Designing a minibinder against a PIN domain-containing protein

The target is a PIN domain-containing protein from unclassified Gammaproteobacteria, possibly one domain of it: MKAVEYIVLDCSVTMAWILRDELMSEKADAILCLFEKKQAKVPTIWSLEVANVLCLAERQKKITAFDAAEFKEFLSELPIQIDHDTSSRAMGSVYMLAKTEQLSVYDAAYLEMAIRENSPLATFDKALKSAAKRNGVVIL

The starting binder has 85 residues: SIMDEIKRLLIRIAKTQFRRMRRMIRQRAAGGSLSEEEVAADAAAEAADKRRLRRLIREQLRLMRRAGDKNESLKRLLERVLRQV

Structure prediction before any mutation:
Amino acid sequence: MKAVEYIVLDCSVTMAWILRDELMSEKADAILCLFEKKQAKVPTIWSLEVANVLCLAERQKKITAFDAAEFKEFLSELPIQIDHDTSSRAMGSVYMLAKTEQLSVYDAAYLEMAIRENSPLATFDKALKSAAKRNGVVIL
Amino acid sequence: SIMDEIKRLLIRIAKTQFRRMRRMIRQRAAGGSLSEEEVAADAAAEAADKRRLRRLIREQLRLMRRAGDKNESLKRLLERVLRQV
């Protein structure tokens, strides 16, 4: 029986598909291509983070409301699995990991998931990358 | 397999759409626009991929129903994509 191969996907990579310079967008596209064979997995906070970035970008007139609506629709078509266990771990292992690694609780949620799922993490955040490497998590 | 091709097409369509979106966003910031020829070619290629994706999703759903496949989350995803594509 084959185990599902997950990639934990964060907001920084997600938003680089449309809102970063070409170099970072190309790196994000390479990660997108991995989902031909692997499953994307995200904590529930991911949806709020993506919505927040889109809201701020609209307010700053970097994107239109139509751009935001199109991007949200297209994300809903991707095989991205929402993790239902992160919220139950927030006051325990996520909190402790945030303290130990000096991360925000939100970044620690991604790292905790990657550790628990024994899965690589896709992020462009330097502090989260460093913490992941210290915990033996492969960074993509 | 049919699912492998579905995933490949889905990701190819996503990559094309994201690339088009970020180019449009960048061009508006710079005060320019994409050429009409690039827009037309992108649209034609995307439409062909979407037509093939719809056919493959319908085939996959038919096979799953015939086999009594109980993976309901996959069925729901495929049905959602079919409605939106």
């Amino acid at each position: 029986m084959k185990a599902v191969e997950y990639i934990v996907l964060d907001c920084s990579v997600t938003m680089a598909w449309i809102l970063r310079d070409e170099l970072m967008s190309e790196k994000a596209d390479a990660i997108l291509c991995l989902f031909e064979k692997k499953q994307a997995k995200v904590p529930t906070i991911w949806s709020l983070e993506v919505a927040n970035v889109l809201c701020l970008a609209e307010r700053q007139k970097k994107i239109t409301a139509f751009d935001a609506a199109e991007f949200k629709e297209f994300l809903s078509e991707l095989p991205i699995q929402i993790d239902h266990d992160t919220s139950s771990r927030a006051m325990g292992s996520v909190y402790m990991l945030a303290k130990t690694e000096q991360l925000s609780v939100y970044d620690a949620a991604y790292l905790e998931m990657a550790i628990r799922e024994n899965s690589p993490l896709a992020t462009f955040d330097k502090a989260l990358k460093s913490a992941a490497k210290r915990n033996g998590v492969v960074i993509l | 397999s049919i699912m492998d091709e579905i995933k490949r097409l889905l990701i190819r369509i996503a990559k094309t759409q994201f690339r088009r979106m970020r180019r449009m966003i960048r061009q508006r910031a710079a005060g320019g626009s994409l050429s009409e020829e690039e827009v037309a070619a992108d649209a034609a290629a995307e439409a062909a991929d979407k037509r093939r994706l719809r056919r493959l999703i319908r085939e996959q759903l038919r096979l799953m129903r015939r086999a009594g496949d109980k993976n309901e989350s996959l069925k729901r995803l495929l049905e959602r994509v079919l409605r939106q594509v």

The target's largely helical site has a hydrophobic center, including Trp17, Ile18, Leu32, Phe71 and Phe74, bordered by acidic residues such as Asp29, Glu36, Asp67, Glu70 and Glu77. The binder lays its first helix across it, with help from the third. All structures and binding outcomes here are computed estimates, and none has been measured. Each mutant carries edits to the binder and is compared with the working design, initially the starting sequence.

What follows from Arg8Gly and Ile25Leu, where the arginine grazes target Glu36 and the isoleucine rests against target Leu19 and Ile63? The mutant ranks far lower, with no reliable placement on the target. Glycine may weaken the first helix, and leucine's different branching may fit the hydrophobic patch poorly.

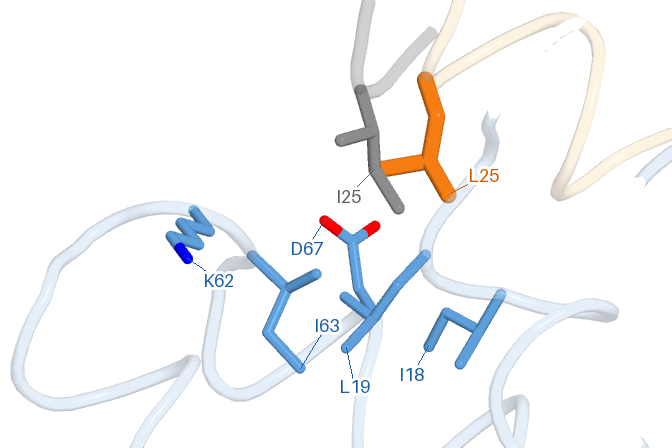
Ile25Leu near target Leu19 and Ile63, with the old side chain gray, the new one orange and target residues blue. Each close-up shows one of several predicted models, with close polar atoms joined by dashes; the discussion ignores those that don't recur across predictions.

How do Gln17Val and Arg22Glu fare? The glutamine lies against target Phe74, while the arginine hydrogen-bonds to the target's Trp17 backbone and forms salt bridges with its Glu22 and Asp29. Predicted binding is far worse, and the complex is uncertain. Reversing the charge beside acidic partners probably causes repulsion, though valine may contribute.

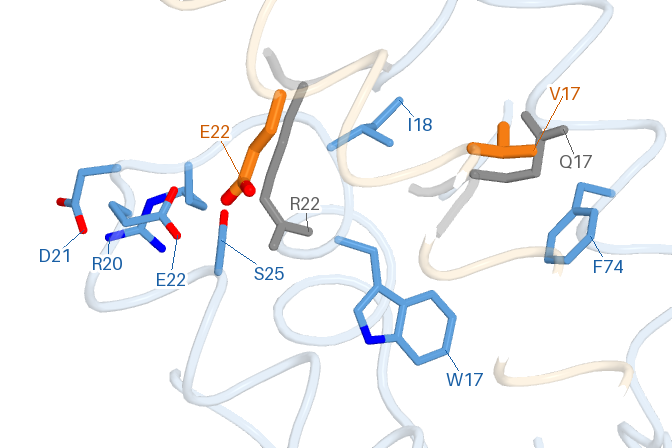
Arg22Glu and Gln17Val overlaid on the working design's pose, with target Trp17, Glu22 and Phe74.

What about Ile11Tyr, Arg26Lys and Val85Ile? Ile11 nestles among target Leu32, Cys33, Phe35 and Glu36, Arg26 bonds with target Arg20, Glu22 and Ser25, and Val85 brushes target Glu77. This mutant is far inferior by the score and has no dependable binding position. Tyrosine may be too bulky, and lysine offers fewer hydrogen-bond donors than arginine.

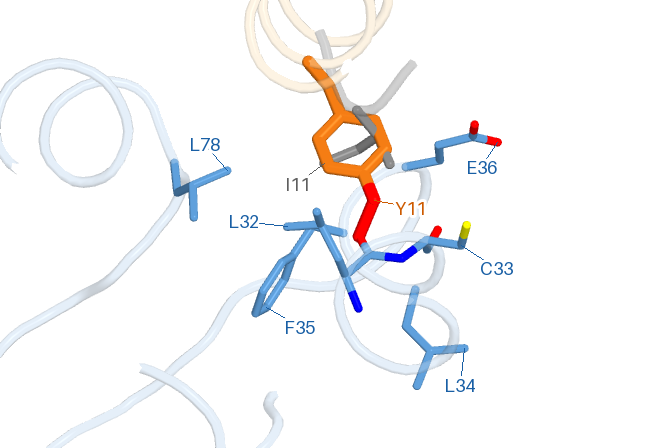
Ile11Tyr among target Leu32, Cys33, Phe35 and Glu36.

What is the effect of Ala14Pro, Arg20Gln and Arg28His? Ala14 lightly touches target Leu32 and Leu78, Arg20 grazes target Glu70, and Arg28 pairs with target Asp67. The design ranks far worse, and its docking is unresolved. Proline probably disrupts the main binding helix, while the other edits remove positive charge near acids.

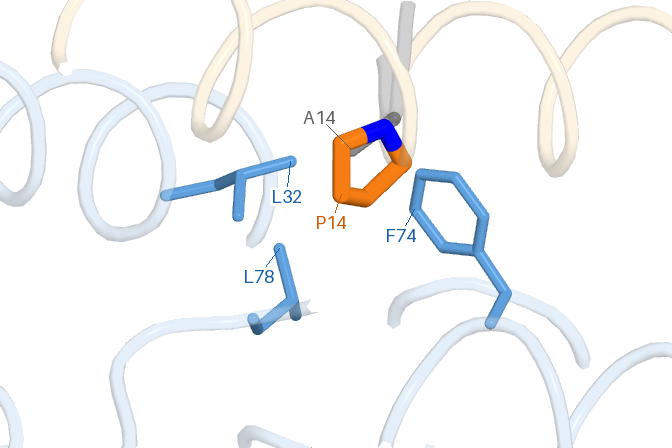
Ala14Pro overlaid on the working design's pose, near target Leu32, Phe74 and Leu78.

How does the binder respond to Arg22Phe and Val81Tyr? Arg22 bonds with the target's Trp17 backbone, Glu22 and Asp29, and third-helix Val81 leans on target Glu77. It is predicted to bind far worse, with no trustworthy arrangement. Phenylalanine, like glutamate earlier, cannot reproduce arginine's bonds, a plausible cause in both mutants.

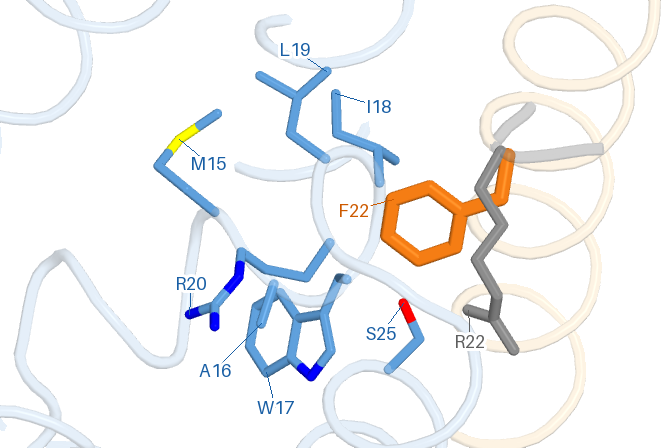
Arg22Phe overlaid on the working design's pose, near target Trp17, Ile18 and Ser25.

Where do Met21Gln and Ile25Gln lead? The methionine contacts target Ile18, Asp67, Glu70 and Phe71, and the isoleucine covers target Leu19 and Ile63. The mutant ranks much lower and cannot be placed with confidence. Polar amides are probably costly to bury against these largely hydrophobic partners.

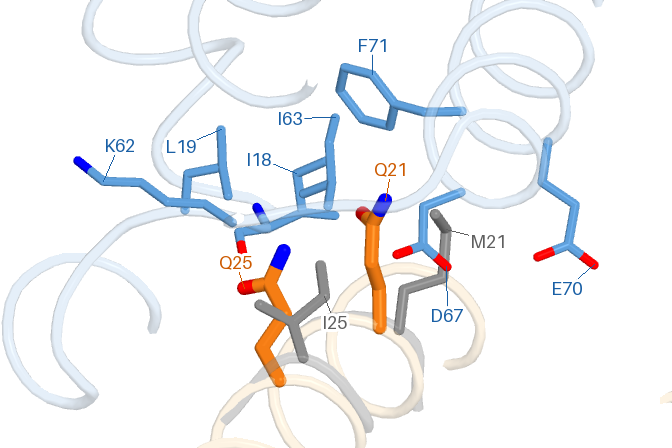
Met21Gln and Ile25Gln overlaid on the working design's pose, with target Ile18, Leu19, Ile63 and Phe71.

What comes of Lys15Glu and Val85Leu, when the lysine lies along target Asp29 and Cys33 and the valine just reaches target Glu77? By the score, the result is far inferior, and no clear complex emerges. Glutamate beside target Asp29 seems a likelier cause than the conservative edit at the binder's tip.

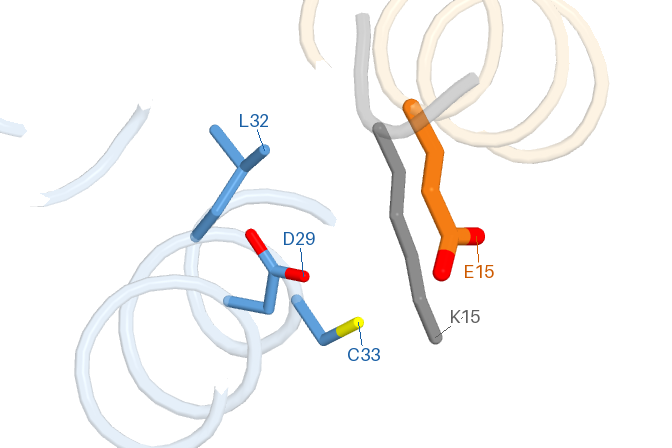
Lys15Glu beside target Asp29, Leu32 and Cys33.

How do Gln17Phe and Ser73Lys compare with the working design? Gln17 touches target Phe74, whereas Ser73 has no consistent partner. The mutant ranks lower. The new ring meets target Glu70, Phe71 and Phe74, and the lysine grazes target Gln81. However, binder Ile11 loses target Leu32 and binder Arg26 loses its bond to target Ser25, so the ring may gain contact at the expense of fit elsewhere.

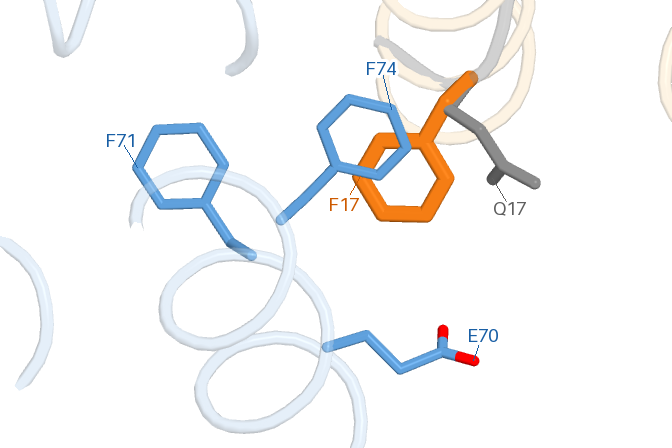
Gln17Phe with target Glu70, Phe71 and Phe74.

What happens with Lys7Gln and Gln84Arg? Lys7 rests against target Glu36, while Gln84 hydrogen-bonds to target Ser76 and touches target Glu77. This mutant is predicted to bind better and becomes the working design. Gln7 hydrogen-bonds to the target's Gln39 and the backbone of its Phe35 and Lys38, and Arg84 forms a salt bridge with target Glu77. Either the amide's added bonds or the complementary charge could explain the gain.

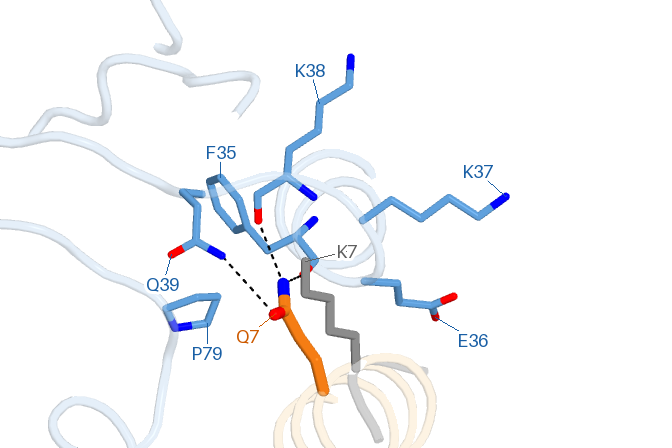
Lys7Gln near target Phe35, Lys38, Gln39 and Pro79.

What do Asp4Ala, Arg8Lys and Met24Glu do? Of these first-helix residues, only Arg8 has a steady partner, target Glu36. The design ranks far higher, and all three edits are carried forward. Lys8 stays against target Glu36 and Ala4 grazes it, while Glu24 sits near the like-charged target Asp67. Binder Leu10 and Ile13 gain contact with target Glu77 and Phe74 respectively, and binder Arg12 now pairs with target Glu36. The helix may be seated better, although the edited residues' own contacts do not explain so large a gain.

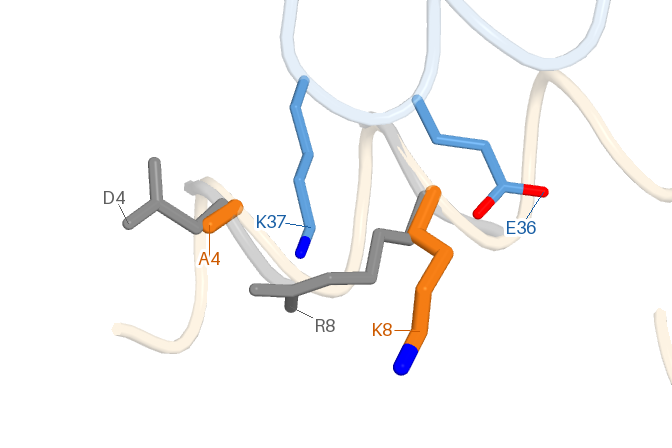
Arg8Lys and Asp4Ala near target Glu36 and Lys37.

What is the outcome of Lys15Leu, Leu74Tyr and Arg80Lys? Lys15 touches target Asp29 and Cys33, while in the third helix Leu74 makes a backbone hydrogen bond to target Glu77 and Arg80 pairs with target Glu73. The mutant ranks far worse. The binder repositions, Leu15 meets target Leu32 and Phe74, and both edited third-helix residues lose steady contact. Losing those anchors may matter, as may removing the positive charge near target Asp29.

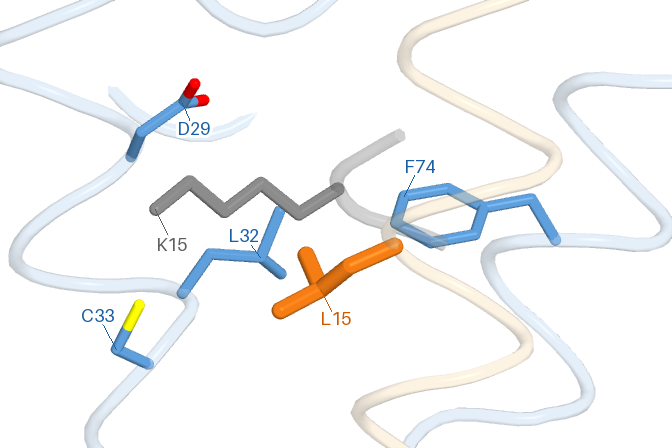
Lys15Leu with target Asp29, Leu32, Cys33 and Phe74.

How do Ala4Asp and Glu24Arg turn out, given that the alanine brushes target Glu36 and the glutamate lies near target Asp67? The ranking is about the same, so the working design stays. Asp4 still grazes target Glu36, and Arg24 forms a salt bridge with target Asp67. Unless the edits offset each other, neither position seems decisive, which points tentatively to Lys8 for the earlier gain.

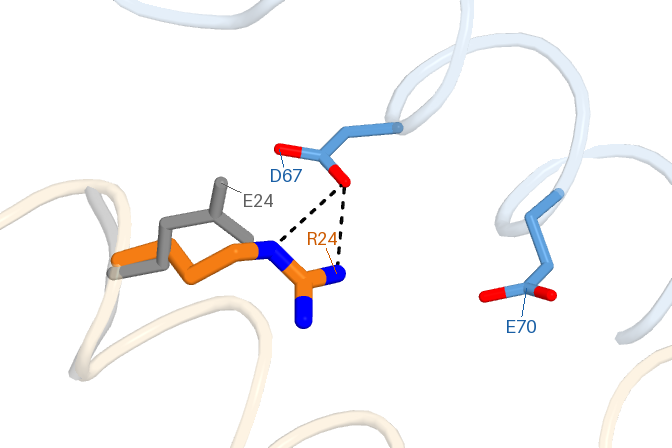
Glu24Arg near target Asp67 and Glu70.

What about Leu10Ala, Phe18Tyr and Met21Ala? Leu10 contacts target Glu77 and Leu78, Phe18 sits among target Trp17, Ile18, Leu32, Phe71, Phe74 and Leu78, and Met21 meets target Ile18, Glu70 and Phe71. The mutant is predicted to bind far worse, and its placement becomes unreliable. The alanines probably leave gaps, while tyrosine would bring a hydroxyl into a hydrophobic pocket.

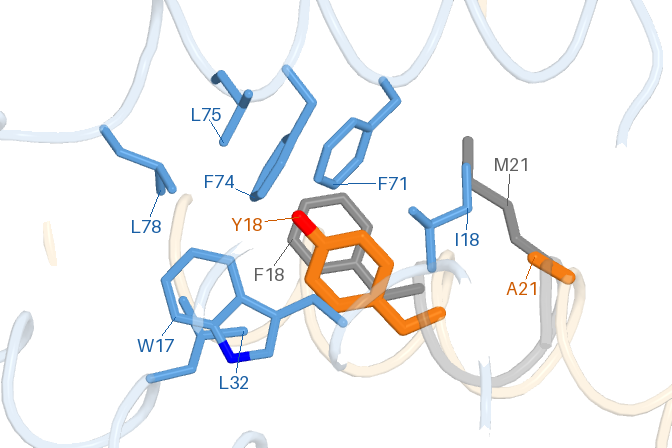
Phe18Tyr and Met21Ala with target Trp17, Ile18, Leu32, Phe71 and Phe74.

What results from Gln7Glu, Gln17Phe and Met21Phe? Gln7 bonds to the target's Phe35 and Lys38 backbone, Gln17 bonds to target Glu70 and touches target Phe74, and Met21 contacts target Ile18, Glu70 and Phe71. The design is far inferior by the score. Both rings reach target Phe71, but the binder moves and Glu7 ends up against target Glu36 without the backbone bonds. Glutamate lacks the amide's hydrogen-bond donor, and the rigid rings may crowd the interface.

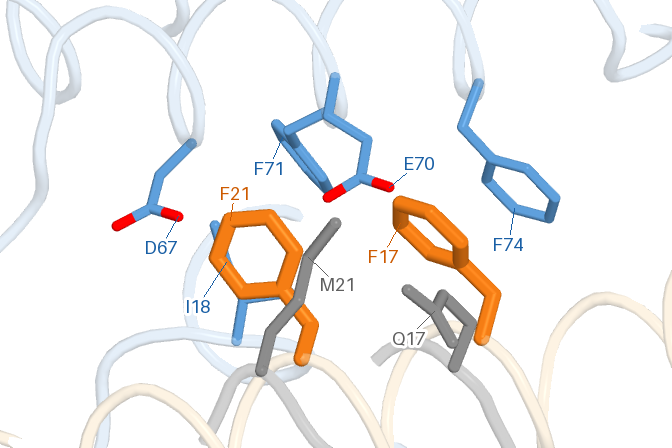
Met21Phe and Gln17Phe with target Ile18, Glu70, Phe71 and Phe74.

How do Lys8Arg, Glu59Leu and Gln60Lys fare? Lys8 lies against target Glu36, and the other two, in the second helix, have no regular target partner. The mutant ranks far lower. Arg8 still touches target Glu36, but the contacts that binder Leu10, Arg12 and Ile13 gained when Lys8 arrived disappear. Lysine may allow better seating, though the second-helix edits could instead act through the fold.

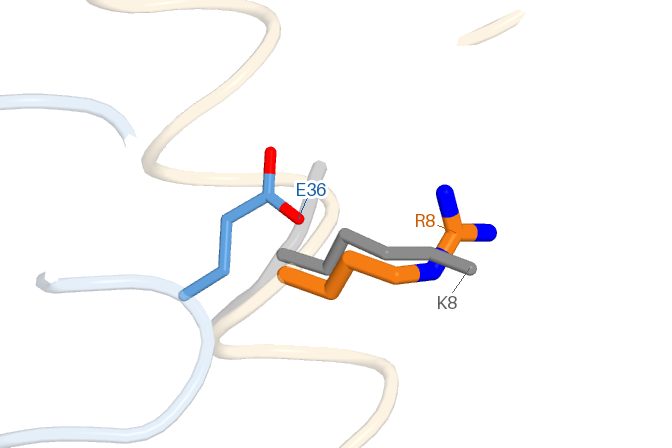
Lys8Arg beside target Glu36.

What follows from Ile11Val, Arg52Glu and Asp69Ser? Ile11 contacts target Leu32, Phe35, Glu36 and Pro79, while second-helix Arg52 and loop residue Asp69 make no lasting contact. Predicted binding is essentially unchanged, and the edits are not kept. Valine loses only target Pro79, suggesting that this spot accepts a smaller branched side chain more readily than tyrosine.

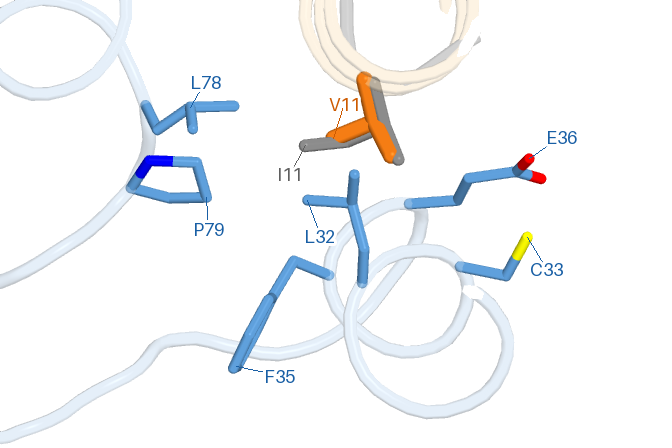
Ile11Val among target Leu32, Phe35, Glu36 and Pro79.

The best design overall carries Asp4Ala, Lys7Gln, Arg8Lys, Met24Glu and Gln84Arg, and ranks far above the start with a confidently predicted interface: SIMAEIQKLLIRIAKTQFRRMRREIRQRAAGGSLSEEEVAADAAAEAADKRRLRRLIREQLRLMRRAGDKNESLKRLLERVLRRV

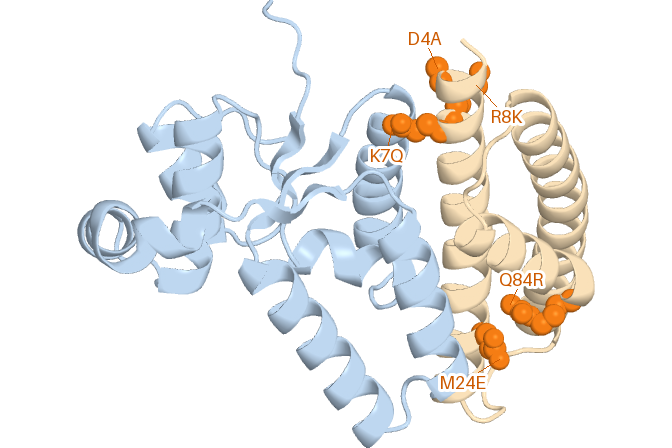
The final complex, with the target pale blue, the binder pale orange and side chains that differ from the start as orange spheres.

The predictions favor an unbroken first helix with well-fitted hydrophobic side chains, although edits made together leave individual roles inferred. Binder Phe18 fills the target's hydrophobic center, supported by Leu10, a small Ala14, flexible Met21, Ile25 and isoleucine or valine at position 11.

Around that center, they favor binder Lys15 and Arg22 near target Asp29, Arg28 near target Asp67, and Lys8 and Arg12 near target Glu36. Binder Gln7 bonds to the target's backbone, and Gln17 to its Glu70. From the binder's third helix, Leu74 holds target Glu77, while Arg80 and Arg84 pair with target Glu73 and Glu70 in the final model. Binder positions 4 and 24 appear tolerant.

The predictions disfavor mutants with glycine or proline in the binding helix, acids at binder positions 7, 15 or 22, polar groups in the hydrophobic center, or aromatic rings at positions 11, 17, 21 or 22. An added contact or salt bridge does not by itself ensure better predicted binding.